A tryptophan ends the chain of UPF0215 protein PAE0952 from Pyrobaculum aerophilum, the target of this 77-residue helical minibinder.

Target sequence: MAIAESFQLSDGYSVYAGVRARRDGVVEDAAFALAKIGGTDGTSAASKILEALLRRDVSLVMLDGCIVSFYNWVDGEALYAKFKKPVACYVFEEPEGRVEEAVRKLFTDWEVRIEAIKKLGPPTVYYTKSGYKIYIRAWGIDPVDAGRAAEYCTGFGKIPEPLRVAKIIAGAARQFLKTLGKFRFLW

Starting binder: SIKATISVLKEYLETKDPEEKEKIKKELKEKIKEEVIDIAGKLSKQIESMEDEDEYEKTVEQLSKNMGKDFEKELNK

Backbone model:
Amino acid sequence: MAIAESFQLSDGYSVYAGVRARRDGVVEDAAFALAKIGGTDGTSAASKILEALLRRDVSLVMLDGCIVSFYNWVDGEALYAKFKKPVACYVFEEPEGRVEEAVRKLFTDWEVRIEAIKKLGPPTVYYTKSGYKIYIRAWGIDPVDAGRAAEYCTGFGKIPEPLRVAKIIAGAARQFLKTLGKFRFLW
Amino acid sequence: SIKATISVLKEYLETKDPEEKEKIKKELKEKIKEEVIDIAGKLSKQIESMEDEDEYEKTVEQLSKNMGKDFEKELNK
Repeated sequence: MAIAESFQLSDGYSVYAGVRARRDGVVEDAAFALAKIGGTDGTSAASKILEALLRRDVSLVMLDGCIVSFYNWVDGEALYAKFKKPVACYVFEEPEGRVEEAVRKLFTDWEVRIEAIKKLGPPTVYYTKSGYKIYIRAWGIDPVDAGRAAEYCTGFGKIPEPLRVAKIIAGAARQFLKTLGKFRFLW
Repeated sequence: SIKATISVLKEYLETKDPEEKEKIKKELKEKIKEEVIDIAGKLSKQIESMEDEDEYEKTVEQLSKNMGKDFEKELNK
């Protein structure tokens, strides 16, 4: 199972999409939630998606990053504690090294955000067999096993298929919502 | 279909009863989910052979915009 987001800063809200997909990329089910850009509701948005999609046979919840939607966040430990399913955040590019400095400059509530980011902990570096470097935070699963799961789900490049499909679905949903002009009223 | 989804949207906008409006909203969410899943499956198949991460991301964004334009066009009929 995977969750990804799509937004532009001018949207006011980010569209989160969760998917249950087969290994071959066929989508079995999807769910959506909104999180405020620069808000504090990322964990709540992810929680709503898990409430709608999670099944007993889901072995891992994959997240496209944990610091998302412009310094909003998804607390993987809180999701693991609530749903009792392993959670892993994946970062596929070199991580931002000045997140705390940026947060102090951009937000009046920077103390809450920095505390949330520190709670995430440092990522584990994972090297794929194909030579890609991936950065992983995991709860309820060893980060190395989360890396193996990501590789198992990766058909091409470094991005696991469930996360790629979730990103596509989030983008499509965002475009529908933009056309409707009703981001806040539908979800 | 997009046509069916827009029909449900128009019914939502015209309905005044809050209880009935909420039922139609739920139906609308399901219709949008069905459309997005179908389109995403087709898009994934079209771009599965791409090797350039930047080209892949640009293509996904453009195809998403095109879907939004198609939806808007149908809405205005």

All structures and binding changes here come from a model's predictions, and none has been measured. Each variant is made from, and compared with, the best design so far, called the template. The starting binder has no reliable placement on the target.

## K25F/K33V/F71W

What does K25F/K33V/F71W do to predicted binding? The binder's Lys25 and Lys33 (helix 2) and Phe71 (helix 3) have no assignable contacts yet. The edits weaken predicted binding and are dropped. Placement remains uncertain, so contacts cannot explain why.

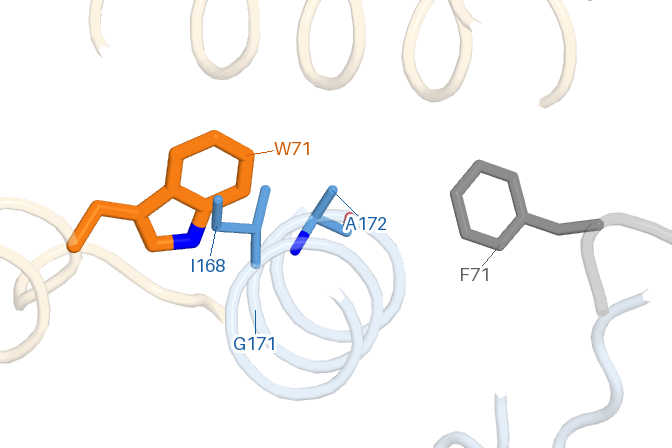
F71W overlaid, with the old side chain gray, the new one orange, and target Ile168, Gly171 and Ala172 blue. In every panel, a dashed line is a polar contact in that particular model; a bond that most other predictions lack is treated as absent in the text.

## V60L

Binder Val60, in helix 3, also lacks defined contacts. Would ordering V60L give you a better binder? Yes, the model predicts so, and this becomes the template. Leu60 rests against target Gly171 and Gln175, so its longer side chain may help the binder settle.

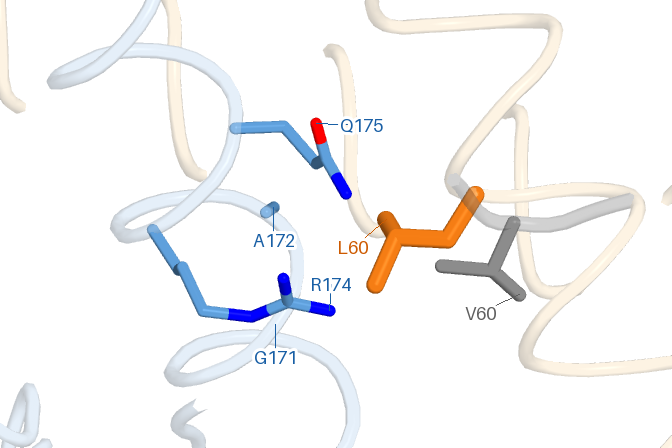
V60L overlaid, beside target Gly171, Ala172, Arg174 and Gln175.

## E48G/L60V/S64L

The binder's loop residue Glu48 has no lasting contact, Leu60 touches target Gly171 and Gln175, and Ser64 in helix 3 hydrogen-bonds to that glutamine. Is E48G/L60V/S64L predicted to bind less well? No, it is predicted to bind better and becomes the template.

The binder shifts, putting its restored Val60 on target Ile168 and its Leu64 on target Gly171 and Ala172. Those small residues plausibly leave room for leucine, though no edit can be credited alone.

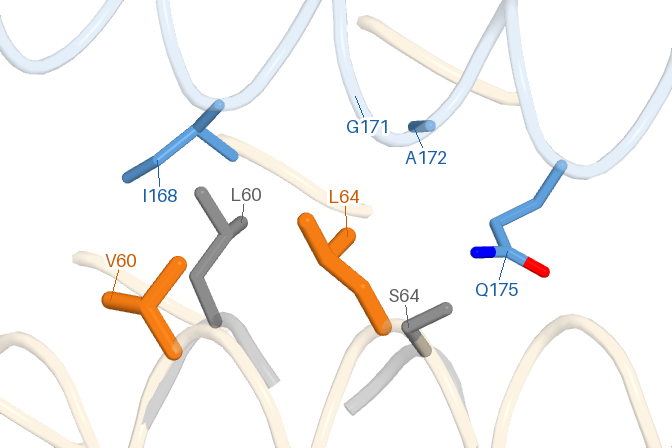
S64L and L60V overlaid, near target Ile168, Gly171, Ala172 and Gln175.

## K25V

Consider K25V, where binder Lys25 lies against target Leu186. Does it raise, lower or preserve predicted binding? It probably lowers it, so the template stays. Val25 still touches that leucine, but binder Leu28 and Lys29 no longer do. A short, branched side chain may support this patch less well.

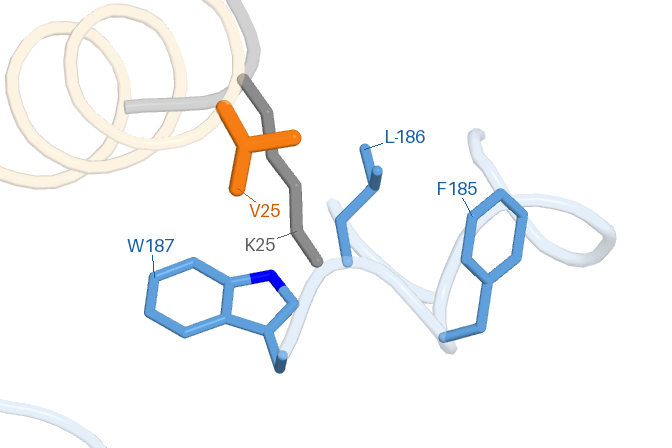
K25V beside target Phe185, Leu186 and Trp187.

## L64H

Binder Leu64 covers target Gly171 and Ala172. Does L64H strengthen predicted binding? No, it stays about the same, and leucine is retained. Histidine covers the same spot and hydrogen-bonds to the backbone of target Ile168 and Ala172. Those bonds may only repay the cost of burying a polar ring.

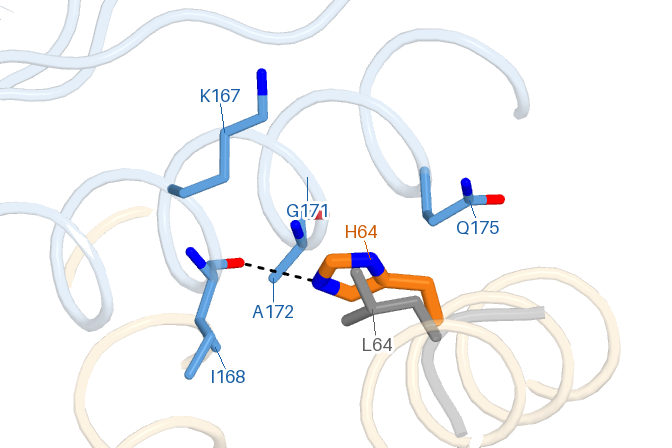
L64H among target Ile168, Gly171, Ala172 and Gln175.

## Y56L

Binder Tyr56, in helix 3, leans on target Phe156 and Arg164. What does Y56L do to predicted binding? It weakens it greatly and is discarded. The binder can no longer be placed reliably. A flat ring suits both aromatic and arginine neighbours, and leucine probably cannot replace that fit.

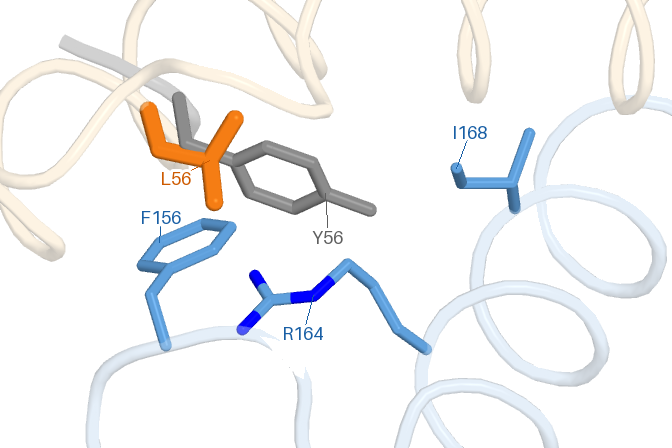
Y56L near target Phe156, Arg164 and Ile168.

## I37M/E51M/E53V

In the binder, Ile37 (helix 2) touches target Val27 and Ala30, Glu51 (loop) touches target Phe156, and Glu53 (helix 3) forms a salt bridge with target Arg164. Would ordering I37M/E51M/E53V give you a better binder? No, a far worse one is predicted, and the template stands. No dependable pose remains. Losing the salt bridge is one plausible cause, but the effects cannot be separated here.

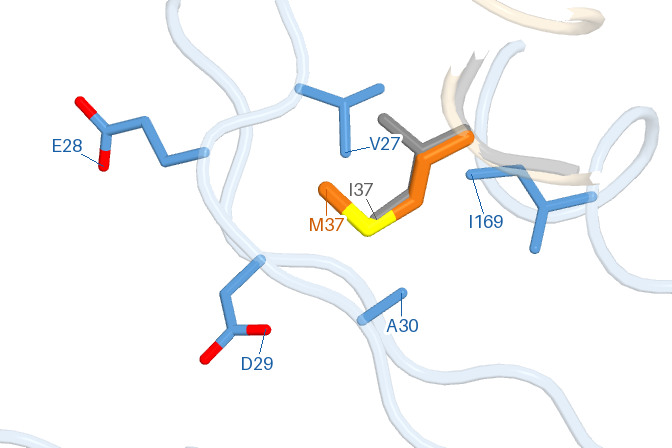
I37M near target Val27, Ala30 and Ile169.

## I24T

Binder Ile24, in helix 2, makes no consistent target contact. Is the I24T variant expected to bind less well? No, about as well, and the template is kept. Threonine also stays clear of the target, which probably explains why added polarity is tolerated.

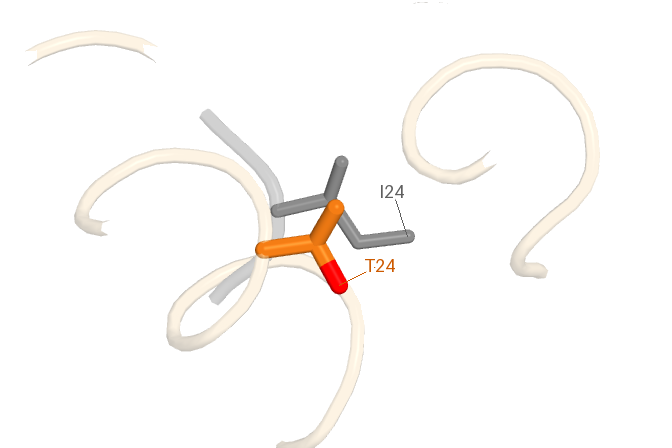
I24T, with no target residue close enough to draw.

## E35F

Consider E35F in helix 2, where binder Glu35 meets target Phe176. Does it raise, lower or preserve modelled binding? It lowers it, so glutamate stays. Phe35 meets the same ring, but contacts elsewhere go, including binder Lys29 with target Trp187. The extra bulk may disturb how the helix sits.

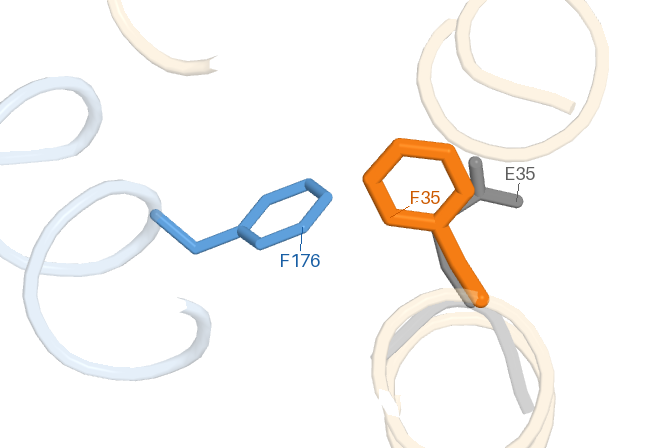
E35F beside target Phe176.

## E51M

Binder Glu51 rests on target Phe156. Does E51M alone strengthen predicted binding? No, it holds roughly steady, and the edit is not kept. Met51 only grazes the ring, while binder Met50 moves against it, perhaps compensating. This points to I37M, E53V or the combination as the source of the earlier large loss.

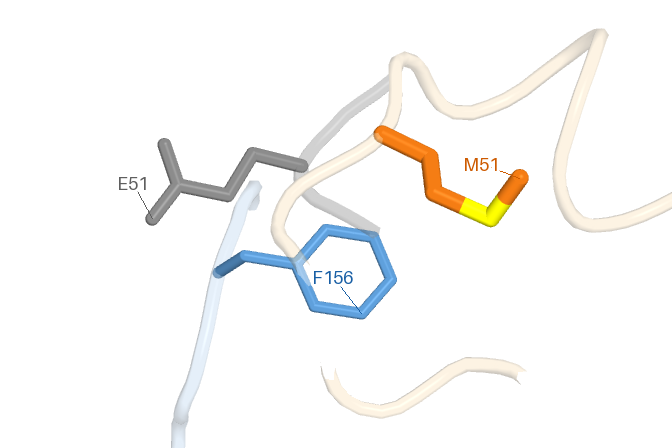
E51M beside target Phe156.

## V36G/I37V/Y56F

Binder Val36, in helix 2, nestles among target Phe32, Ile169, Ala172, Ala173 and Phe176. Binder Ile37 meets target Val27 and Ala30, and binder Tyr56 meets target Phe156 and Arg164. What does V36G/I37V/Y56F do to predicted binding? It weakens it sharply and is rejected.

The model finds no trustworthy placement. Glycine would empty a hydrophobic pocket and loosen the helix, making it a likely culprit, although the other edits also remove atoms from the interface.

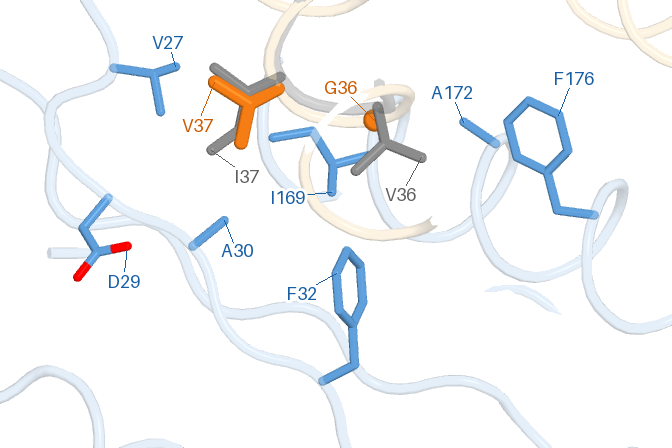
V36G and I37V among target Val27, Ala30, Phe32, Ile169 and Phe176.

## M50K

In the template's loop, Met50 only brushes target Phe156. Would ordering M50K give you a better binder? Yes, a better one is predicted, and it becomes the template. Lys50 hardly reaches the ring either, while binder Ser49 replaces Glu51 against it. Lysine may suit an exposed position and let the loop rearrange, but no new charge pair explains the gain.

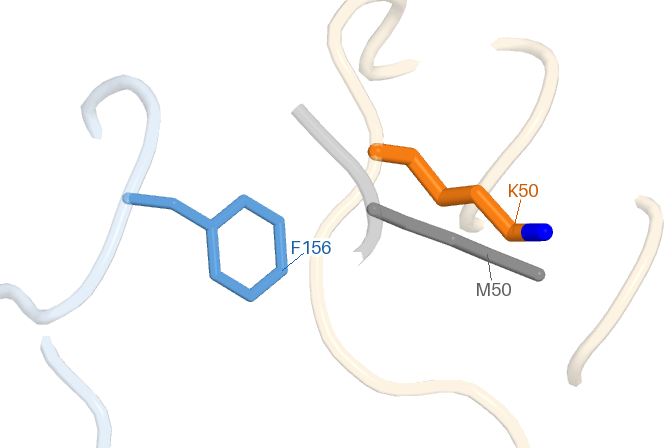
M50K overlaid, beside target Phe156.

## L9Y

Binder Leu9, in helix 1, contacts target Leu180. Is the L9Y variant predicted to bind less well than the template? No, predicted binding improves, and the edit is carried forward. Tyr9 keeps that contact and also reaches target Phe185. Its larger ring probably helps by spanning the target's helix and tail.

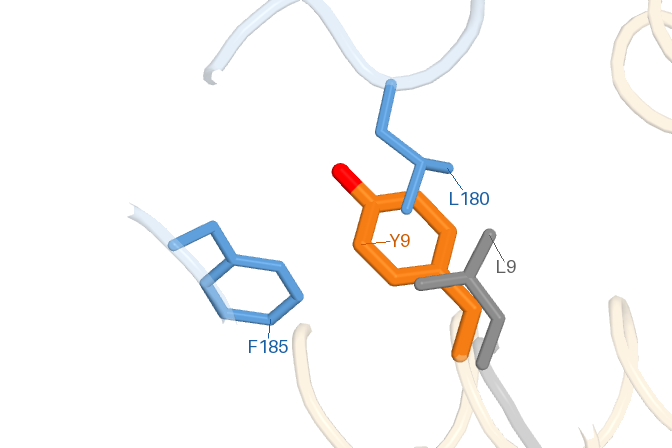
L9Y with target Leu180 and Phe185.

## E57Y

Consider E57Y in helix 3, where binder Glu57 just skims target Ile159. Does it raise, lower or preserve computed binding? It lowers it greatly, so the template stays. Tyr57 presses on target Ile159 and hydrogen-bonds to target Arg164, but binder Lys33, Ala40 and Ser49 lose contacts. Fitting the ring may displace better interactions, and removing a negative charge near the arginine may also cost.

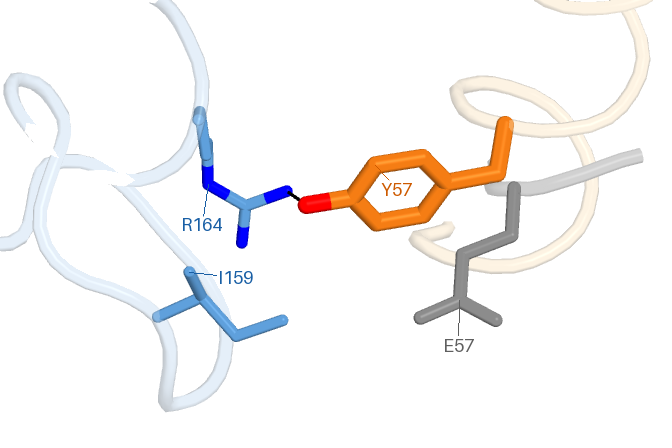
E57Y with target Ile159 and Arg164.

## E53F

Binder Glu53 pairs with target Arg164, touches target Lys158 and Ile159, and hydrogen-bonds to that lysine's backbone. Does E53F strengthen predicted binding? No, it becomes far weaker, and the edit is dropped. The binder loses its defined placement. Phenylalanine can make neither the salt bridge nor the hydrogen bond, a likely explanation that also fits the variant containing E53V.

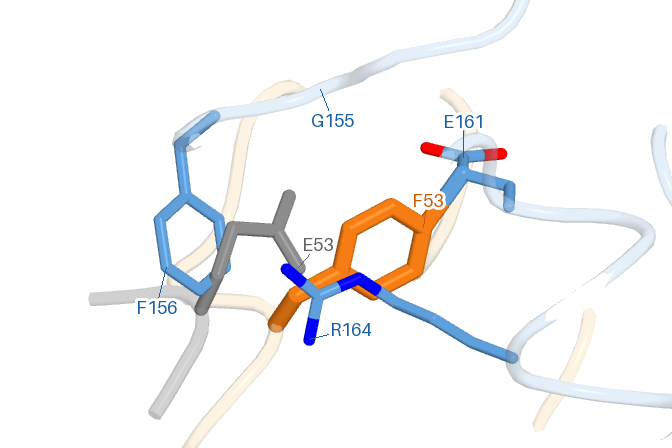
E53F overlaid, near target Gly155, Phe156, Glu161 and Arg164.

## What this target wants

The best design carries L9Y/E48G/M50K/S64L and is predicted to bind far better than the start, with a confidently modelled interface.

Final binder: SIKATISVYKEYLETKDPEEKEKIKKELKEKIKEEVIDIAGKLSKQIGSKEDEDEYEKTVEQLLKNMGKDFEKELNK

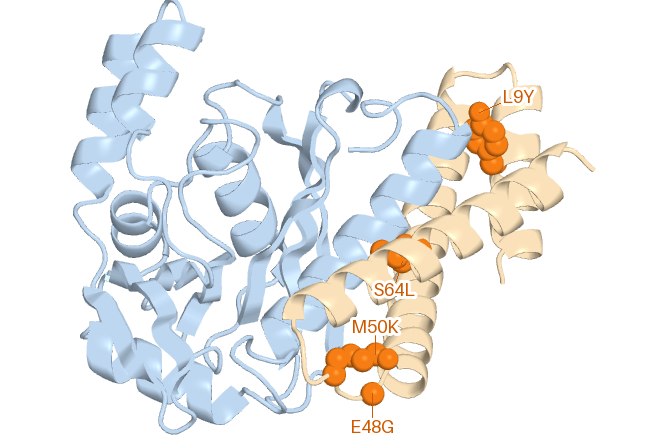
The final complex, with the target pale blue, the binder pale orange and side chains that differ from the start as orange spheres.

The predictions favor a hydrophobic face along the target helix from Ile168 to Leu180, supplied by binder Ile32, Val36, Ala40, Val60, Leu64, Met67 and Phe71. Histidine serves about as well as leucine at position 64. Alongside, binder Ile37 covers target Val27 and Ala30, and binder Lys33 pairs with target Asp29. Most of these roles rest on modelled contacts and were not tested singly.

At one end of the site, the predictions favor glutamate at binder position 53 to pair with target Arg164, and tyrosine at 56 to meet that arginine and target Phe156. In the nearby binder loop, they prefer lysine to methionine at 50. At the other end, they favor tyrosine at binder position 9, and probably a long side chain at 25, against the target's Phe185 to Trp187 tail.

They argue against replacing binder Glu53 with a hydrophobic residue, removing the ring at 56, trimming 36, 37 and 56 together, or putting aromatic rings at 35 or 57. A larger side chain can gain local contacts and still lower predicted binding, so judge each edit across the whole interface.